User: The target is an acyl carrier protein from Alphaproteobacteria, and the binder is an antibody Fv.

Target sequence: MDDEQFEKLVKVIRRTFAQPQLEISRHTTAADVPGWDSLSNLFLIMEIEASFGVSLSADELAQLPDMGALGDFIGSREPQ

Starting design: VH: QVQLVQSGAEVKKPGSSVKVSCKASGGSISNYAISWVRQAPGQGLEWMGGISPLFGITNYAQKFQGRVTITADESTSTAYMELSSLRSEDTAVYYCARSWGLLPFGGNMYVWGQGTMVTVSS VL: QSVLTQPPSVSGAPGQRVTISCTGGNSNIIDGDFVHWYQQLPGAAPKLLIYGSNSRPSGVPDRFSGSQSGTSASLAITGLQADDEADYYCQSGDIIQKEAFFGGGTQLTVL

The two are predicted to dock like this:
Amino acid sequence: MDDEQFEKLVKVIRRTFAQPQLEISRHTTAADVPGWDSLSNLFLIMEIEASFGVSLSADELAQLPDMGALGDFIGSREPQ
Amino acid sequence: QVQLVQSGAEVKKPGSSVKVSCKASGGSISNYAISWVRQAPGQGLEWMGGISPLFGITNYAQKFQGRVTITADESTSTAYMELSSLRSEDTAVYYCARSWGLLPFGGNMYVWGQGTMVTVSS
Amino acid sequence: QSVLTQPPSVSGAPGQRVTISCTGGNSNIIDGDFVHWYQQLPGAAPKLLIYGSNSRPSGVPDRFSGSQSGTSASLAITGLQADDEADYYCQSGDIIQKEAFFGGGTQLTVL
């Protein structure tokens, strides 16, 4: 995922978790994001699907170790 | 292709209430947020509130808090906006709009209803 | 007035370029969220023109573009046409207050 698309993912994360100033890098993990729980996890999945036009399951998200891996997963599934 | 079809124009007296409907055709409303936006004659767009129908989560603009109620009926794919204690200043076109994502506010409104004119006069 | 500030009007000649600014007032609304732009032709419902600060929906020509930096966003229109005469609105959210805001609107005149 290129830097422009990664910045889009960063905004989706900030919006979902109501953290407008949260610093997010490709190495950021779920534990680094305040307020990540089962409900916000569902909101994040649906915001990602809406923003990128991809399909993402909760099991798939749970296996991704950081935001860089999430970005690469999204990029591999984006329509061309 | 998703379309939003709104209920027809209404003429109301001051102090009454109006309830405008917004039906989504060609898809469910469950996975998307619905916003309500009004526009008084010759004025700009004004966001009133929104709903995430899947969880029934709503947010209202501070200006309308206490007067507006936004609901959804998933079985009919219809959202509703009810505005109470109407004043002449509430004369406007009322739009519904569908946004990406589940958050009831701030999304990109990529599909709009045709608008419902509400006139408040004695 | 509006939490998001736009110039009330802009104008340009056919074929020229104009920009329309959208600036967050005393909050971090634009800095903390996406900015979307809408075109409203006379008598019509608004139409999404730019989303996610710089993306175009299908069917919007590439002479429309958006950008964002800090607390400001900009809509640029190149190759102005008479059909571009419309009102233009920016929209963003305050993700702490959980509200959306429109700018006050900008009337574009093609001279």
């Amino acid at each position: 995922m290129d830097d422009e698309q990664f910045e889009k993912l960063v905004k989706v994360i900030r919006r979902t978790f109501a953290q407008p100033q949260l610093e997010i890098s490709r190495h950021t993990t779920a534990a680094d994001v305040p307020g990540w729980d089962s409900l916000s996890n569902l909101f994040l999945i649906m915001e990602i699907e809406a923003s990128f036009g991809v399909s993402l399951s909760a099991d798939e998200l749970a296996q991704l170790p950081d935001m860089g891996a999430l970005g690469d997963f999204i990029g591999s599934r984006e329509p061309q | 292709q998703v379309q939003l079809v709104q209920s027809g124009a209404e003429v109301k007296k001051p102090g009454s209430s109006v309830k405008v409907s917004c039906k989504a055709s060609g898809g469910s409303i469950s996975n998307y947020a619905i916003s309500w936006v009004r526009q008084a004659p010759g004025q700009g767009l004004e966001w009133m509130g929104g709903i995430s129908p899947l969880f029934g989560i709503t947010n209202y603009a501070q200006k309308f808090q206490g007067r507006v109620t936004i609901t959804a009926d998933e079985s009919t794919s219809t959202a509703y906006m009810e505005l109470s204690s109407l004043r002449s200043e509430d004369t406007a076109v009322y739009y519904c709009a569908r946004s990406w994502g589940l958050l009831p506010f701030g999304g990109n409104m990529y599909v709009w209803g045709q608008g419902t004119m509400v006139t408040v006069s004695s | 007035q509006s939490v998001l500030t736009q110039p009330p009007s802009v104008s340009g000649a056919p074929g020229q370029r104009v920009t329309i600014s959208c600036t967050g007032g005393n909050s971090n609304i634009i800095d903390g969220d996406f900015v979307h732009w809408y075109q409203q032709l006379p008598g019509a419902a608004p139409k999404l023109l730019i989303y996610g600060s710089n993306s175009r929906p299908s069917g919007v020509p590439d002479r429309f573009s958006g950008s964002q930096s800090g607390t400001s966003a900009s809509l640029a229109i190149t190759g102005l046409q008479a059909d571009d005469e419309a009102d233009y609105y920016c929209q963003s959210g305050d993700i702490i207050q959980k509200e959306a805001f429109f700018g006050g609107g900008t009337q574009l005149t093609v001279l």

How does the antibody sit on it?

Advisor: All structures and binding outcomes here come from computation rather than experiment. Numbering runs sequentially along each chain.

The heavy chain covers a largely hydrophobic helical patch. In CDR-H2, F55 rests on target L39, L42 and F43, and I57 on F43. In CDR-H3, W100 meets target A50, L102 meets F43 and M46, and L103 meets R15 and E47, while the F105 backbone hydrogen-bonds to R15.

On the light chain, D33 forms a salt bridge with target R15, and F34 lies against K8, K11 and V12. Light N54 and Q68 hydrogen-bond to target E4 and K11 respectively, and light I95 and I96 reach the loop around target P20.

User: What happens with heavy F55L plus light D33S/F34Y/S53N?

Advisor: This variant ranks worse than the start. It has no reliable pose, so its contacts are unknown. D33S removes the charge paired with target R15, F55L shrinks a hydrophobic contact, and F34Y adds a hydroxyl, while light S53 had no stable contact to lose. The lost salt bridge is a plausible cause, but no mutation can be singled out.

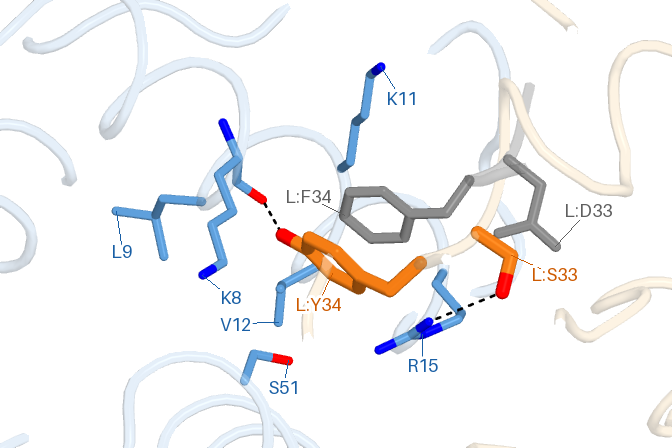
Light F34Y and D33S near target K8, K11, V12 and R15, with old side chains gray, new ones orange and target residues blue. In every panel, a dashed line is a polar contact in that particular model; the text goes by what most predictions agree on, which may be fewer bonds.

User: And heavy L54F/G106R with light D33E/I96V?

Advisor: It also ranks worse, and its placement is uncertain. Heavy L54 had no lasting contact, and heavy G106 only grazed target R15, where an arginine might be repelled. D33E lengthens the salt-bridging side chain, and I96V shortens one resting on target P20. Their effects cannot be separated, and the starting design stays.

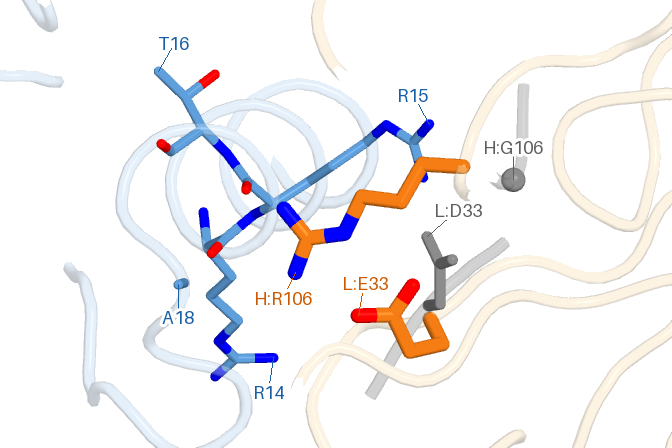
Light D33E and heavy G106R near target R14, R15, T16 and A18, with the variant laid onto the earlier design's pose.

User: What about light D31P alone?

Advisor: That ranks worse than the start. Light D31, in CDR-L1, has no consistent target contact, and the variant yields no trustworthy pose, so contacts do not explain it. Proline may distort the loop carrying D33 and F34.

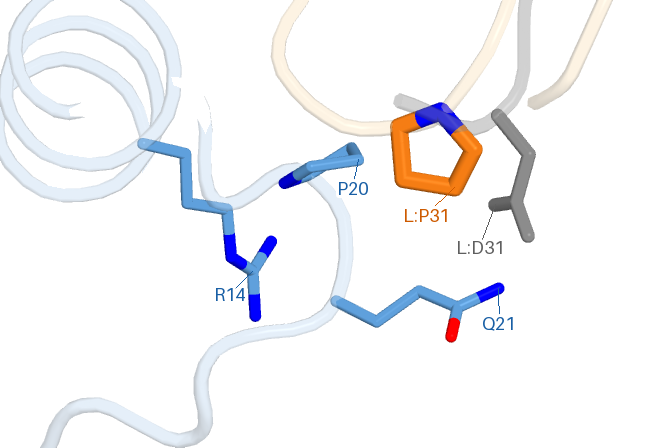
Light D31P with target R14, P20 and Q21.

User: How does light G93D do?

Advisor: It ranks far better and becomes the best design so far. The CDR-L3 glycine made no steady contact, whereas the aspartate forms a salt bridge with target R15. Arginine can share its charged end among several partners, so D93 probably complements light D33 in holding it.

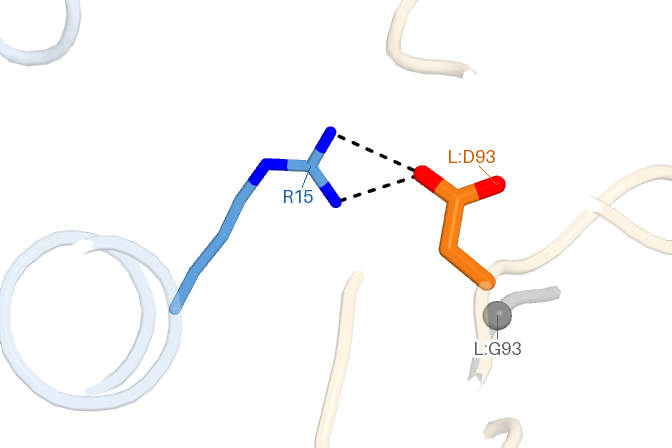
Light G93D with target R15.

User: What does heavy G107D do on top of that?

Advisor: The variant ranks worse and is dropped. The CDR-H3 glycine only brushed target R15. The aspartate packs against it and forms a salt bridge, but also sits close to the negative target E47. New backbone hydrogen bonds appear, from heavy L102 and L103 to target E47 and from light S27 to target Q21, while heavy L102 loses target L42 and light F34 loses target V12. Repulsion, or the loss of glycine's flexibility, may outweigh the gains.

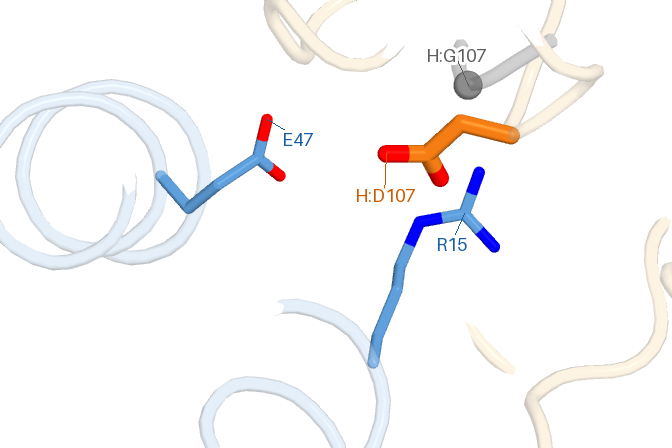
Heavy G107D with target R15 and E47.

User: And its neighbour, heavy N108P?

Advisor: It ranks far worse than the best design so far, and no dependable pose emerges. N108 has no stable target contact at this stage, so the cause may be indirect. Proline restricts the backbone and lacks an amide hydrogen, which could upset the shape of CDR-H3.

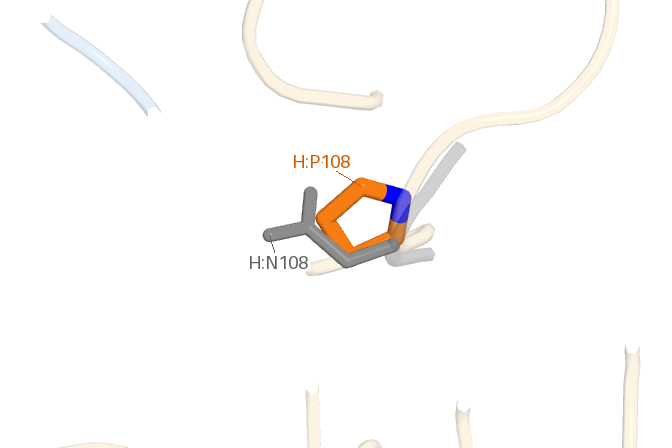
Heavy N108P, with no target residue close enough to be drawn.

User: What comes of light F34L?

Advisor: This ranks far better, and it joins G93D in the best design so far. Leucine in this CDR-L1 position keeps the packing on target K8 and K11 but gives up V12. Light Y51 gains contact with target A50, S51 and G53, although heavy F55 loses target L42 and light Q68 loses its bond to target K11. The smaller side chain may let the light chain settle differently against the helices.

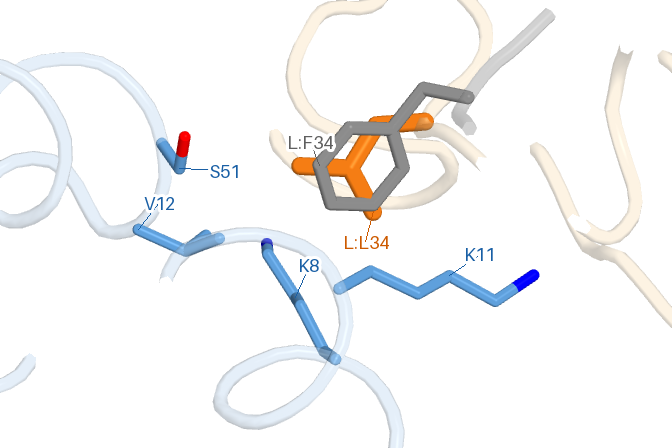
Light F34L with target K8, K11, V12 and S51.

User: How does heavy G107D fare with that leucine present?

Advisor: Once more it ranks worse and is left out. The aspartate again pairs with target R15 while lying near E47. This time heavy L103 loses target R15, light I95 loses target R14, and the light I30 backbone loses its bond to target K11. The nearby like charge is common to both backgrounds, suggesting that an acid fits poorly here despite its salt bridge.

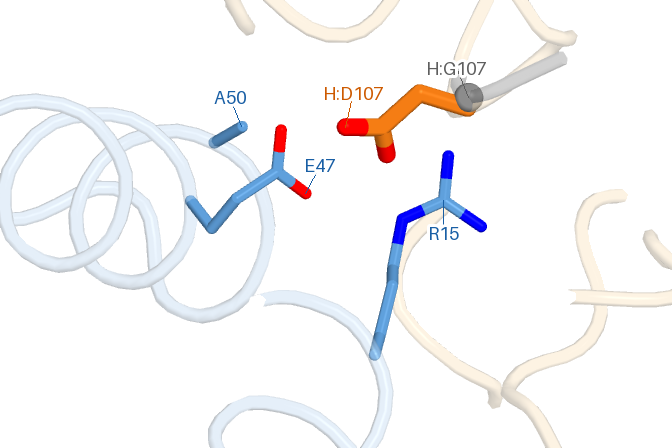
Heavy G107D with target R15, E47 and A50.

User: What about light Y51N?

Advisor: The result ranks worse, so the tyrosine stays. This framework residue lies across target A50, S51 and G53. Asparagine replaces that packing with a hydrogen bond to the A50 backbone, and heavy L103 loses contact with target R15. A broad ring seems to suit these small residues better than a short polar group.

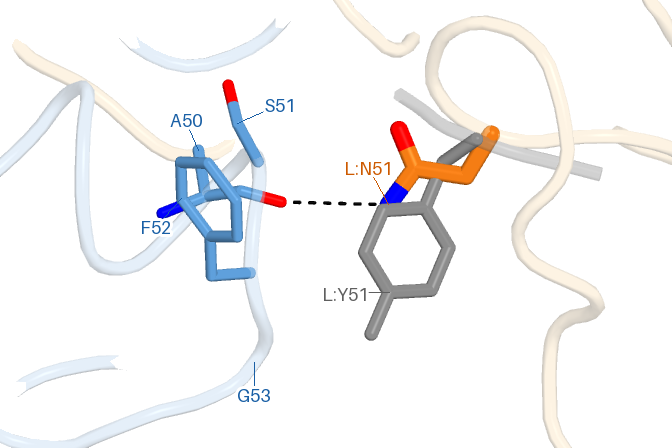
Light Y51N with target A50, S51, F52 and G53.

User: And heavy L103I?

Advisor: It ranks about the same, and is not carried forward. Isoleucine touches target R15, F43 and E47 just as leucine does. The two are equal in size and both hydrophobic, and this background appears to tolerate the different branching.

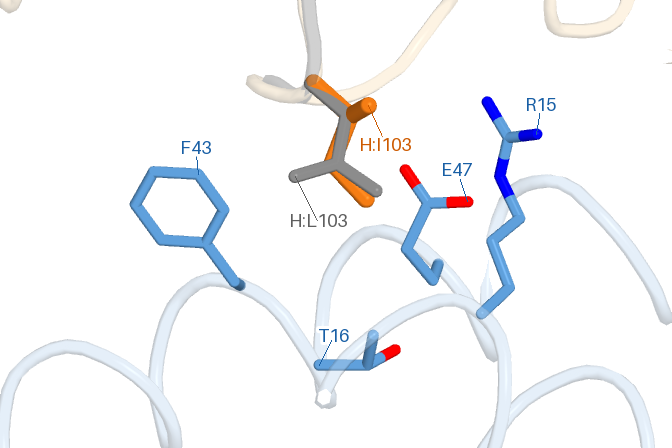
Heavy L103I with target R15, T16, F43 and E47.

User: What happens with light D31E/G32E/S55V/K98Q?

Advisor: Together they rank better, and all four enter the best design so far. In CDR-L2, V55 trades the serine's hydrogen bond to target K8 for packing on target F52. In CDR-L1, E32 reaches target P20, where glycine had no steady contact. Light positions 31 and 98 only skim target K11 and A18 respectively, before and after. Heavy F105 also gains packing on target R15. The added packing may help, as may a more negative charge facing a basic helix, but the credit belongs to the set.

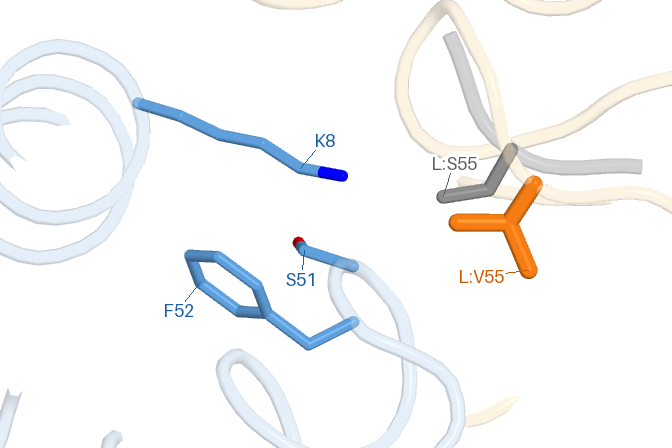
Light S55V with target K8, S51 and F52.

User: How does light L34Y do from there?

Advisor: It ranks far worse, and leucine is kept. Tyrosine leaves target K8 and K11, packing instead on R15 and S51 and hydrogen-bonding to both and to E47. Meanwhile, heavy W100 loses its packing on target M46 and its bond to E49, and light I30 loses its backbone bond to target K11. Since phenylalanine also ranks below leucine, an aromatic ring here probably disturbs the wider fit.

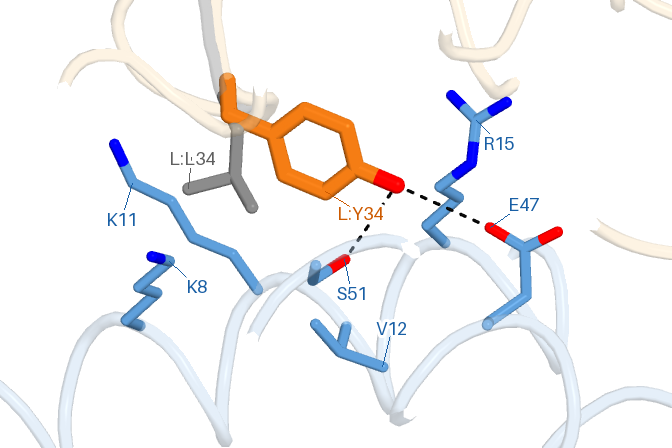
Light L34Y with target K8, K11, V12, R15, E47 and S51.

User: And heavy F55M/F105W with light L34M/G52Y?

Advisor: That combination ranks far worse and is discarded, with no pose firm enough to read. Each mutation alters a contact residue: heavy F55 on target L39 and F43, heavy F105 on R15, light L34 on K8 and K11, and light G52, whose backbone bonds to K8. The bulkier tryptophan and tyrosine could crowd the interface, but none of the changes is isolated.

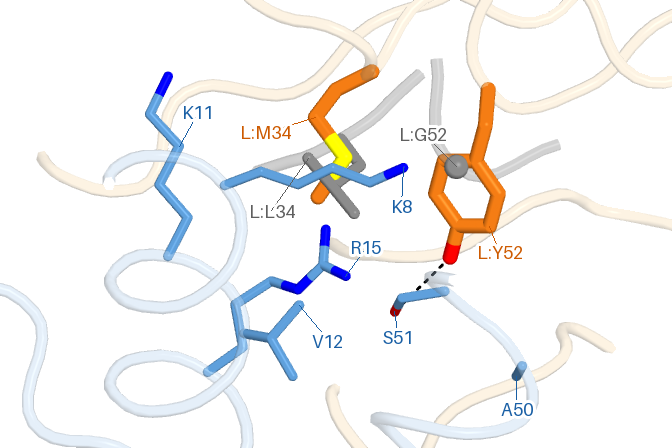
Light L34M and G52Y with target K8, K11, V12, R15, A50 and S51.

User: What about heavy F105Y alone?

Advisor: It ranks worse than the best design so far, which stands. Phenylalanine packs on target R15 and hydrogen-bonds to it through the backbone, whereas tyrosine makes only glancing contact. The extra hydroxyl may shift the residue out of place.

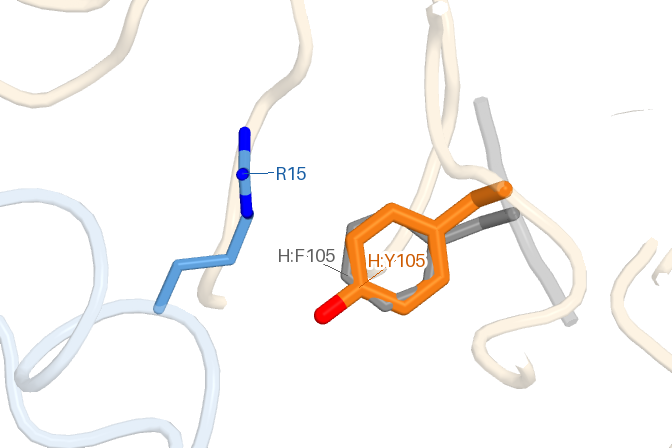
Heavy F105Y with target R15.

User: And heavy L103I in the current background?

Advisor: Here it ranks far worse, so leucine remains. Isoleucine still meets target R15, F43 and E47, but heavy W100 loses target M46 and E49, and heavy F105 loses its packing on target R15. Branching next to the backbone may nudge CDR-H3 in a way that matters once the light chain has changed. A neutral swap in one background need not be neutral in another.

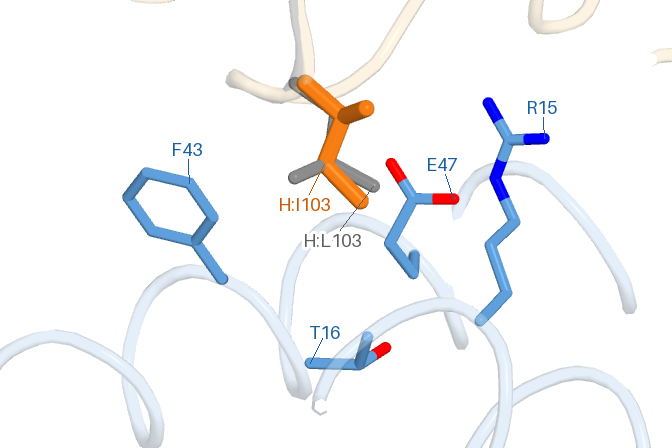
Heavy L103I with target R15, T16, F43 and E47.

User: Which design is best overall?

Advisor: The one with light D31E/G32E/F34L/S55V/G93D/K98Q and an unchanged heavy chain. It ranks far better than the start, and its interface is predicted with confidence.

Final design: VH: QVQLVQSGAEVKKPGSSVKVSCKASGGSISNYAISWVRQAPGQGLEWMGGISPLFGITNYAQKFQGRVTITADESTSTAYMELSSLRSEDTAVYYCARSWGLLPFGGNMYVWGQGTMVTVSS VL: QSVLTQPPSVSGAPGQRVTISCTGGNSNIIEEDLVHWYQQLPGAAPKLLIYGSNVRPSGVPDRFSGSQSGTSASLAITGLQADDEADYYCQSDDIIQQEAFFGGGTQLTVL

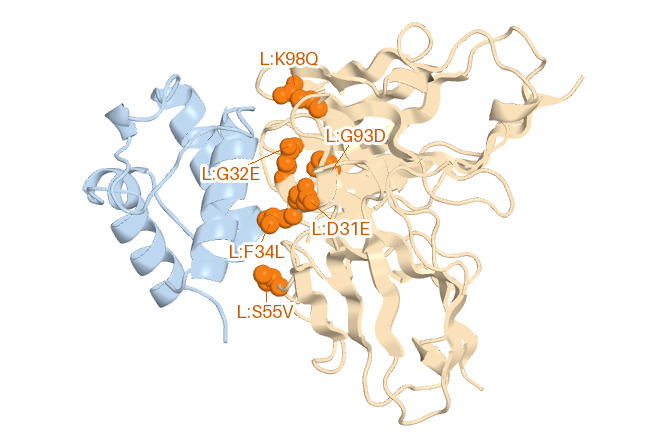
The whole final complex, with the target pale blue, the binder pale orange and side chains that differ from the start as orange spheres.

User: So what does this target want from a binder?

Advisor: The predictions favor surrounding target R15 with acids at light 33 and 93 and hydrophobic side chains at heavy L103, heavy F105 and light I95. Heavy F55, W100 and L102 cover the patch from target L39 to A50, with W100 also bonding to E49.

On the light chain, they favor leucine at 34 against target K8 and K11, and tyrosine at 51 over A50 and G53. Light V55 on target F52, and light E32 and I96 on P20, extend the packing, though none is tested alone.

They disfavor aromatic rings at light 34, aspartate at heavy 107 beside target E47, and proline at light 31 or heavy 108. In the final background, even tyrosine at heavy 105 or isoleucine at heavy 103 ranks worse. A new hydrogen bond or salt bridge seems most useful when the surrounding packing survives.